The starting design was an antibody Fv directed at an XkdX family protein from Bacillus.

Target sequence: MKKLNFWVYALFYKWASTEMVKQAMGYNDCSAEDLAEGVAAHYITPEEFQEITGETYENYKNVMS

Starting design: VH: EVQLVESGGGLVQPGGSLRLSCAASGFTFSSYWMNWVRQAPGKGLEWVGFIRSEKFNDTTEYSTSVKGRFTISRDNSKNTLYLQMNSLRAEDTAVYYCARVGDHPGLDFWGQGTLVTVSS VL: DIQMTQSPSSLSASVGDRVTITCRASSSLRKVHWYQQKPGKAPKLLIYDTSSLESGVPSRFSGSGSGTDYTLTISSLQPEDFATYYCQQIQDRPVTFGQGTKLEIK

Predicted structure:
């Protein structure tokens, strides 16, 4: 299994809120691709992905494929 | 190489206070979340609490057994983690470890611990 | 609080044996972590997220499980594996560890 970004784990374990993950994205410590990997690995829900990125996971995945 | 070295343990009477230090080196300390974990003699591991990184304002969380009595802090300019222990009780007797949250879940590096004995 | 109960509390085994240690949670979990502690030493992370091996951990260690039941397996016991093993959950606060399983040489 590929190691995920720290913020994916932090969100999964509720050490961080979705707002903190948005801040981490602003610092370039986490990207939408990192979060998408978290959704594929079942650490992040598609709803959390949309809340954080502003884009649905389905749309993001289709554009990037 | 990551190193964590605790100090400040000793003998203290019930109701007393003690401050532990954990000196960190070999990594960007201010970017990592840190934990305190304790182990009573001959017993298992007990989580004490953690402190988040500088970007998240060093916010803290504590176990219910120590909340209100213990305070975790850090000095990012000195690469040092602290545990201020107040109103100490006999059940606080333990080896106290500092430990780092890695880039994935789990505490990937631990110090060797410092012994606190609370005894009348 | 989520209580973590390990079994057995202790066991004796011979070099080369296959050893299995279990960890049962009082509520359903999604992931657990495993630590090894040798006498007089700090704990060492072995496995995170149930089955992911920490860097530098020998491949004879493995983890599995889901829900309330999780296992740590050592496929062929080596002399350096005699230690106490702890499971941990970090899903809920407070963070909790199992009471430990002491593995002794027979």
């Amino acid at each position: 299994m590929k190691k995920l970004n720290f913020w994916v784990y932090a969100l999964f374990y509720k050490w961080a809120s979705t707002e903190m993950v948005k801040q981490a994205m602003g610092y370039n410590d986490c990207s939408a691709e990192d979060l998408a990997e978290g959704v594929a690995a079942h650490y992040i829900t598609p709803e959390e992905f949309q809340e954080i990125t502003g884009e649905t996971y389905e749309n993001y995945k289709n554009v990037m494929s | 190489e990551v190193q964590l070295v605790e100090s400040g343990g000793g003998l203290v009477q019930p109701g007393g206070s003690l401050r532990l230090s954990c000196a960190a080196s070999g990594f960007t300390f201010s970017s990592y979340w840190m934990n305190w974990v304790r182990q009573a003699p001959g017993k298992g591991l007990e989580w004490v609490g953690f402190i988040r990184s500088e970007k998240f304002n060093d916010t803290t969380e504590y176990s219910t057994s120590v909340k209100g009595r213990f305070t975790i802090s850090r000095d990012n300019s000195k690469n040092t983690l602290y545990l201020q222990m107040n109103s100490l009780r006999a059940e606080d007797t333990a080896v106290y470890y500092c430990a780092r949250v890695g880039d994935h879940p789990g505490l990937d590096f631990w110090g060797q611990g410092t012994l606190v004995t609370v005894s009348s | 609080d989520i209580q973590m109960t390990q079994s057995p509390s202790s066991l004796s085994a011979s070099v080369g044996d296959r050893v299995t240690i279990t960890c049962r949670a009082s509520s359903s979990l999604r992931k657990v972590h495993w630590y090894q502690q040798k006498p007089g030493k700090a704990p060492k992370l072995l496995i995170y997220d149930t089955s992911s091996l920490e860097s530098g951990v020998p491949s004879r260690f493995s983890g599995s499980g889901s829900g309330t039941d999780y296992t740590l397996t050592i496929s062929s016991l080596q002399p350096e594996d005699f230690a106490t093993y702890y499971c941990q959950q970090i899903q809920d606060r407070p963070v909790t560890f199992g009471q430990g399983t002491k593995l002794e040489i027979k």

All complexes were modelled, and every outcome was computed from them rather than measured. Numbering is sequential along each chain. Binder residues are labelled heavy or light, and unlabelled residues belong to the target.

The Fv sat on a largely aromatic patch. Heavy W33, heavy V101 and light I90 gathered around W15, while heavy H104 and P105 covered Y9. On one flank, heavy F56 lay against W7, M20 and Q23, and heavy K55 formed a salt bridge with D29. On the other, light R30 and K31 met F12, and light D49 hydrogen-bonded to Y13 and Y43.

## Candidate 1

Swapping D to Y at heavy position 103 and I to L at light position 90 ranked worse than the start. Heavy D103 had only grazed the target, whereas light I90 had rested against Y13 and W15. The candidate could not be placed reliably, leaving the cause unresolved.

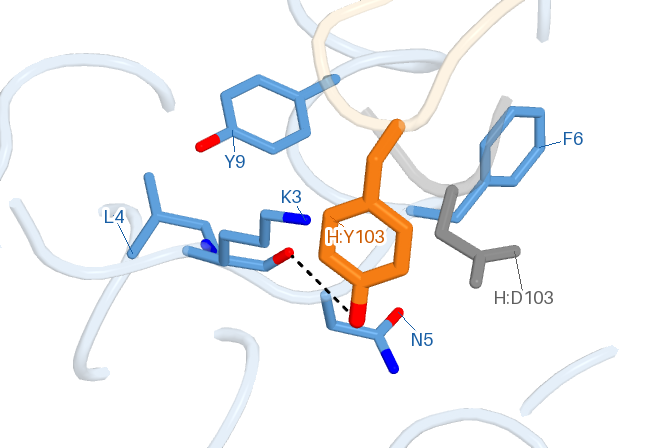
D to Y at heavy position 103 near K3, F6 and Y9, with the old side chain gray, the new one orange and target residues blue. Each close-up shows one of several predicted models, with close polar atoms joined by dashes; a bond that most other predictions lack is treated as absent in the text.

## Candidate 2

The predicted effect of P to N at heavy position 105 was negative. The proline had lain against Y9 and Y13, and no dependable pose emerged with asparagine. A polar amide probably suits these aromatic surroundings poorly.

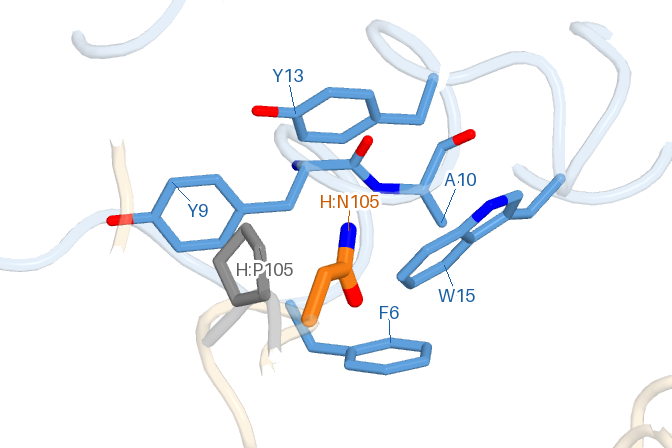
P to N at heavy position 105, overlaid on the earlier pose near Y9, Y13 and W15.

## Candidate 3

Changing L to V at light position 29 left the ranking essentially unchanged. Neither side chain touched the target consistently, and despite a few contact shifts elsewhere, the start remained the incumbent.

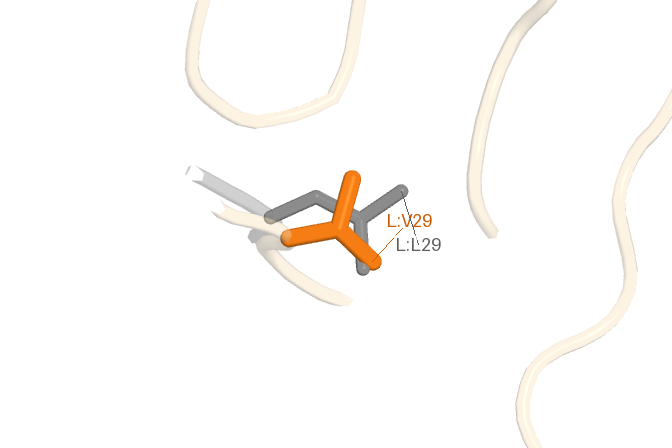
L to V at light position 29, with no target residue close enough to draw.

## Candidate 4

Together, D to G at heavy position 103 and D to Y at light position 49 were expected to reduce affinity sharply. No reliable pose was found. A bulky ring may have disrupted the hydrogen bonds from light D49 to Y13 and Y43, although glycine could also have loosened heavy CDR3.

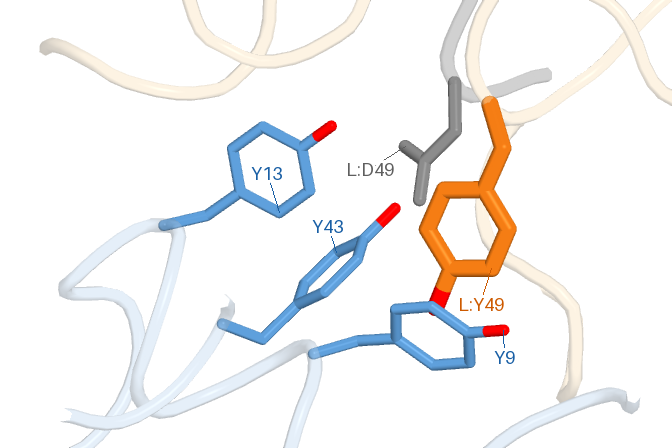
D to Y at light position 49, overlaid on the earlier pose near Y9, Y13 and Y43.

## Candidate 5

A swap of K to Y at light position 31 was expected to enhance affinity. Lysine had contacted F12, Y13 and Y43. Tyrosine lay against F12 and Y43 and added a hydrogen bond to Y43, its ring plausibly suiting this aromatic cluster better than a flexible, charged chain. This candidate became the incumbent.

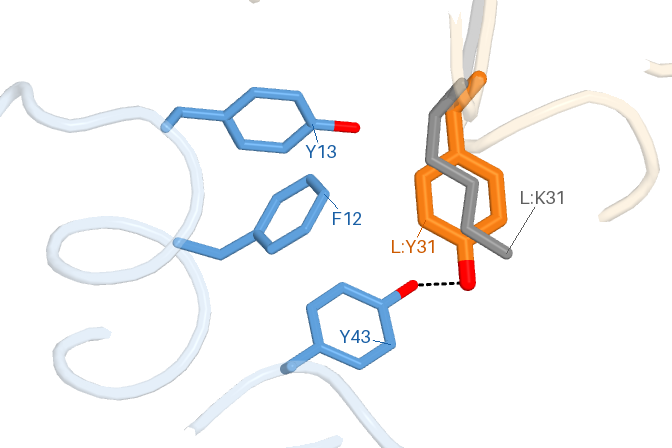
K to Y at light position 31, beside F12, Y13 and Y43.

## Candidate 6

With F to M at heavy position 50 and P to V at heavy position 105, the design ranked better, and both swaps were kept. Methionine retained phenylalanine's contact with W15, while valine reached F6, Y9, A10 and W15 where proline had met Y9 and Y13. Heavy W33 gained A10 and M20, and heavy W47 gained W15, although light I90 stopped packing against it. Flexible methionine may have let W15 settle more snugly.

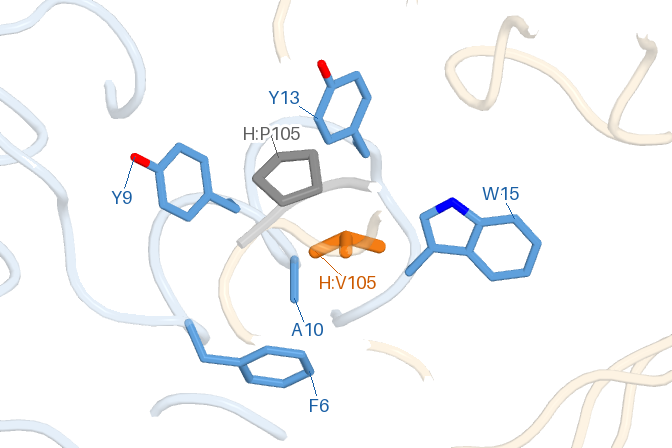
P to V at heavy position 105, among F6, Y9, A10, Y13 and W15.

## Candidate 7

Swapping R to G at light position 30 and H to Y at light position 33 was expected to hurt considerably. Glycine gave up arginine's contact with F12, while tyrosine pressed on Y13, which histidine had only brushed. Either uncovering F12 or crowding Y13 could have been responsible.

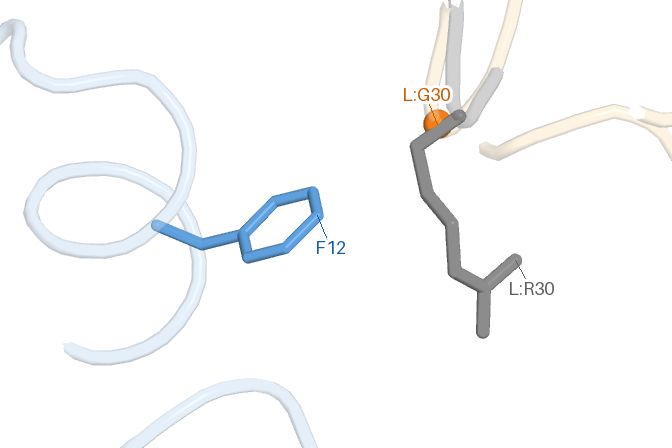
R to G at light position 30, beside F12.

## Candidate 8

Combining K to W at heavy position 55 with I to G at light position 90 ranked far worse, and the pose was uncertain. The lysine had lain along Y27 and paired with D29, a charge pairing tryptophan cannot provide. Glycine removed the side chain that had met Y13. Both losses may have mattered.

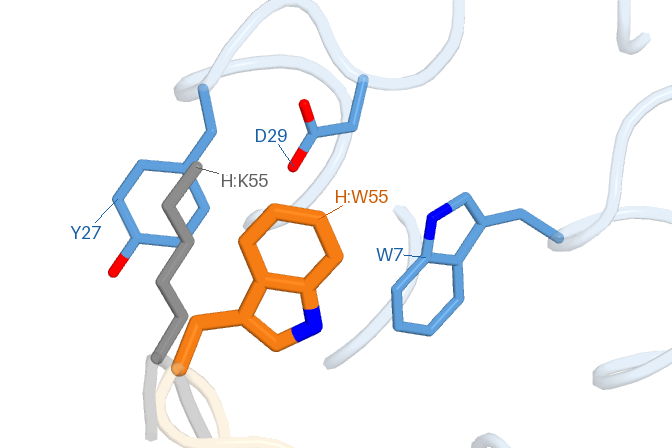
K to W at heavy position 55, overlaid on the earlier pose near W7, Y27 and D29.

## Candidate 9

The candidate carrying F to S at heavy position 56 and Y to L at light position 31 was expected to be a weaker binder. Serine merely grazed W7, where phenylalanine had covered W7, M20 and Q23. Leucine still touched Y13 and Y43 but lost F12 and the hydrogen bond. Both smaller side chains apparently covered too little surface.

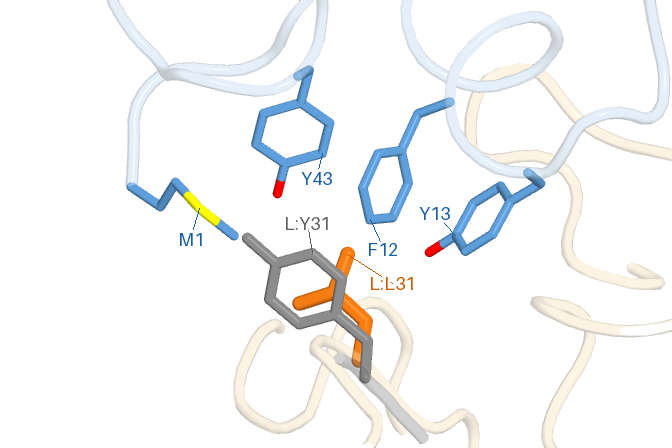
Y to L at light position 31, near F12, Y13 and Y43.

## Candidate 10

For G to Y at heavy position 102 with H to I at heavy position 104, the predicted effect was strongly negative. Tyrosine, like glycine, hardly reached F6. Isoleucine sat against Y9, which histidine had skimmed, but heavy W33 lost A10 and heavy V105 lost F6, suggesting a disturbed fit nearby.

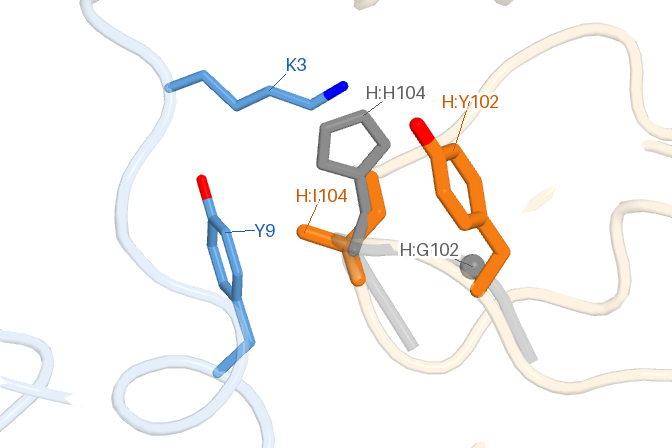
H to I at heavy position 104 and G to Y at heavy position 102, with K3 and Y9.

## Candidate 11

On its own, I to V at light position 90 ranked far worse. Valine kept the Y13 contact and the backbone hydrogen bond to W15, and also leaned on W15. However, heavy W47 and E61 both lost W15, among other shifts. Removing one methyl group may have changed how that tryptophan sat between the chains.

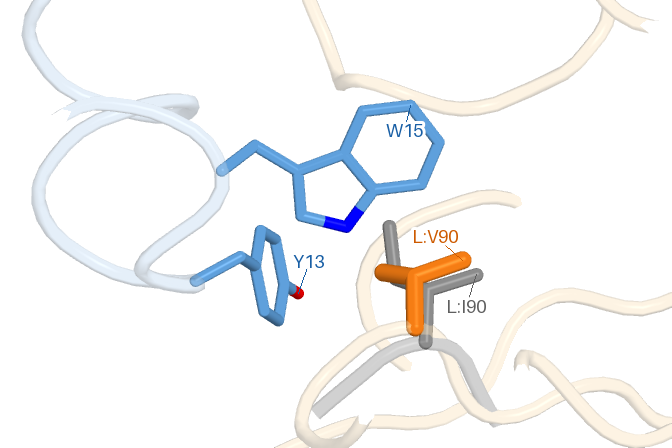
I to V at light position 90, beside Y13 and W15.

## Candidate 12

Reverting V to P at heavy position 105 was predicted to be about neutral, and the incumbent kept valine. Proline returned to Y9 and Y13 in place of valine's broader contacts, and heavy D103 lost a salt bridge with K3. The tie suggested that heavy M50 accounted for more of candidate 6's gain.

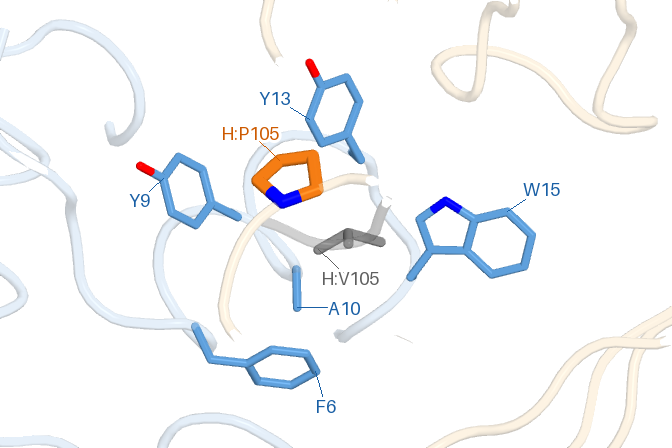
V to P at heavy position 105, among F6, Y9, A10, Y13 and W15.

## Candidate 13

Pairing D to Y at heavy position 103 with R to K at light position 30 was expected to help, and both entered the incumbent. Tyrosine traded the K3 salt bridge for packing against K3 and Y9. Lysine preserved arginine's F12 contact, while light Y31 lost its hydrogen bond. Added coverage of Y9 may explain the gain, but neither swap was isolated, and the same tyrosine had appeared in the lower-ranked candidate 1.

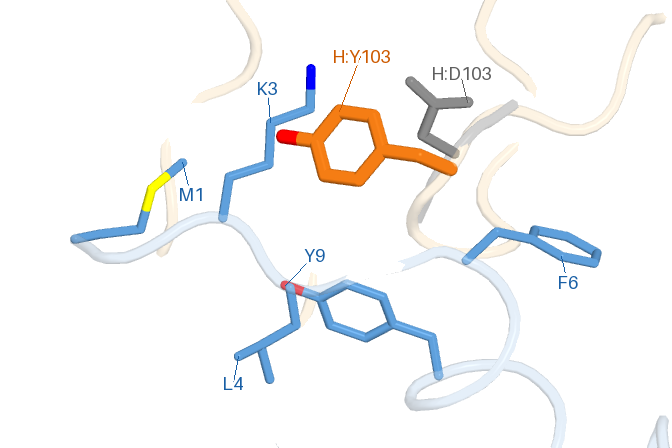
D to Y at heavy position 103, near K3, F6 and Y9.

## Candidate 14

Made alone, H to I at heavy position 104 was expected to reduce affinity greatly. Isoleucine again turned a glancing Y9 contact into a firm one, but heavy Y103 lost both K3 and Y9. The branched side chain may have distorted the loop, as it perhaps had in candidate 10.

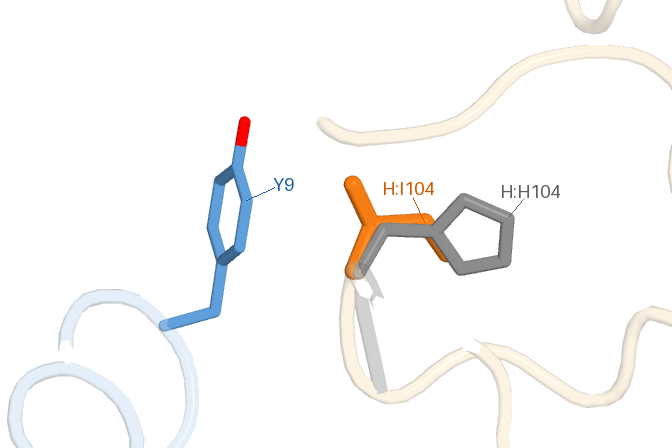
H to I at heavy position 104, beside Y9.

## Candidate 15

Swapping Y to F at light position 31 and I to V at light position 90 ranked worse. Phenylalanine kept all three of tyrosine's aromatic partners. Valine again added packing against W15, while heavy W33 and V105 lost A10. Given candidate 11, the valine swap was the likelier cause.

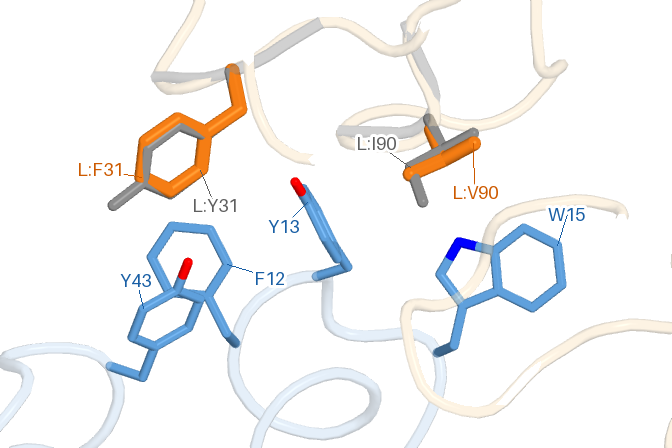
Y to F at light position 31 and I to V at light position 90, with F12, Y13, W15 and Y43.

## Candidate 16

Changing K to R at heavy position 55 and Y to D at heavy position 103 had a negative predicted effect. Arginine reproduced lysine's contacts with Y27 and D29. Aspartate regained the K3 salt bridge but surrendered the ring's packing against K3 and Y9, which was probably the costlier change.

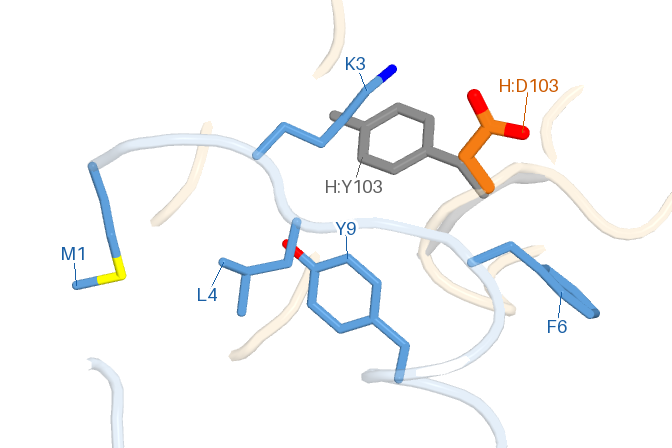
Y to D at heavy position 103, near K3, F6 and Y9.

## Candidate 17

With Y to H at light position 48 and D to N at light position 49, the candidate was expected to be a much weaker binder. Histidine lost tyrosine's contact with Y9. Asparagine kept the hydrogen bond to Y13 but no longer engaged Y43, perhaps because an amide accepts hydrogen bonds less strongly than a carboxylate.

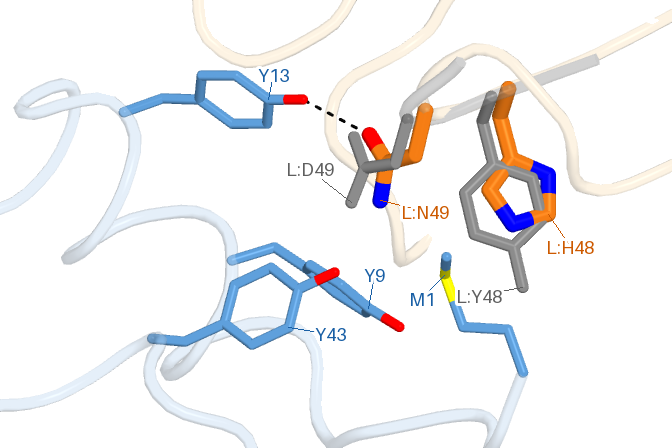
D to N at light position 49 and Y to H at light position 48, with Y9, Y13 and Y43.

## What the predictions favored

Candidate 13 was the best overall, ranking far better than the start with a confidently predicted interface. It carried heavy M50, Y103 and V105, and light K30 and Y31.

Final design: VH: EVQLVESGGGLVQPGGSLRLSCAASGFTFSSYWMNWVRQAPGKGLEWVGMIRSEKFNDTTEYSTSVKGRFTISRDNSKNTLYLQMNSLRAEDTAVYYCARVGYHVGLDFWGQGTLVTVSS VL: DIQMTQSPSSLSASVGDRVTITCRASSSLKYVHWYQQKPGKAPKLLIYDTSSLESGVPSRFSGSGSGTDYTLTISSLQPEDFATYYCQQIQDRPVTFGQGTKLEIK

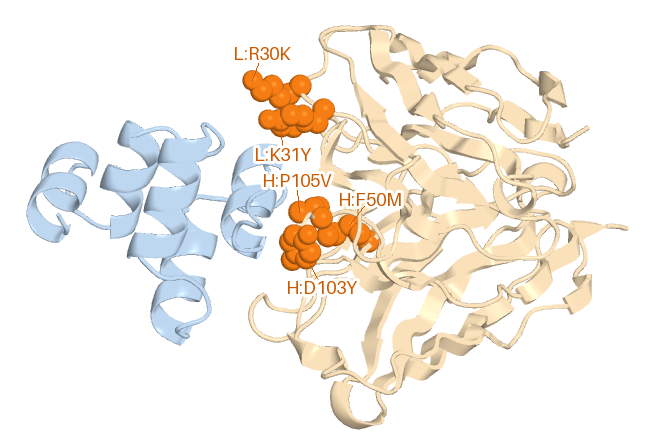
The final complex, with the target pale blue, the binder pale orange and side chains that differ from the start as orange spheres.

The predictions favored close coverage of the target's aromatic residues. W15 was enclosed by heavy W33, W47, M50 and E61 and by light R93 and V95, with isoleucine preferred beside it at light position 90. Tyrosine at light position 31 suited F12, Y13 and Y43, and heavy position 105 accepted nonpolar valine or proline. Paired swaps gave less direct support for rings at heavy positions 56 and 103 and light position 48, aspartate at light position 49, a long side chain at light position 30, and a positive charge at heavy position 55 facing D29.

The clearest changes to avoid were asparagine at heavy position 105, isoleucine at heavy position 104 and shortening light I90. The last two added a local contact while other residues lost theirs, so the predictions appeared to favor extra packing only where the surrounding fit could accommodate it.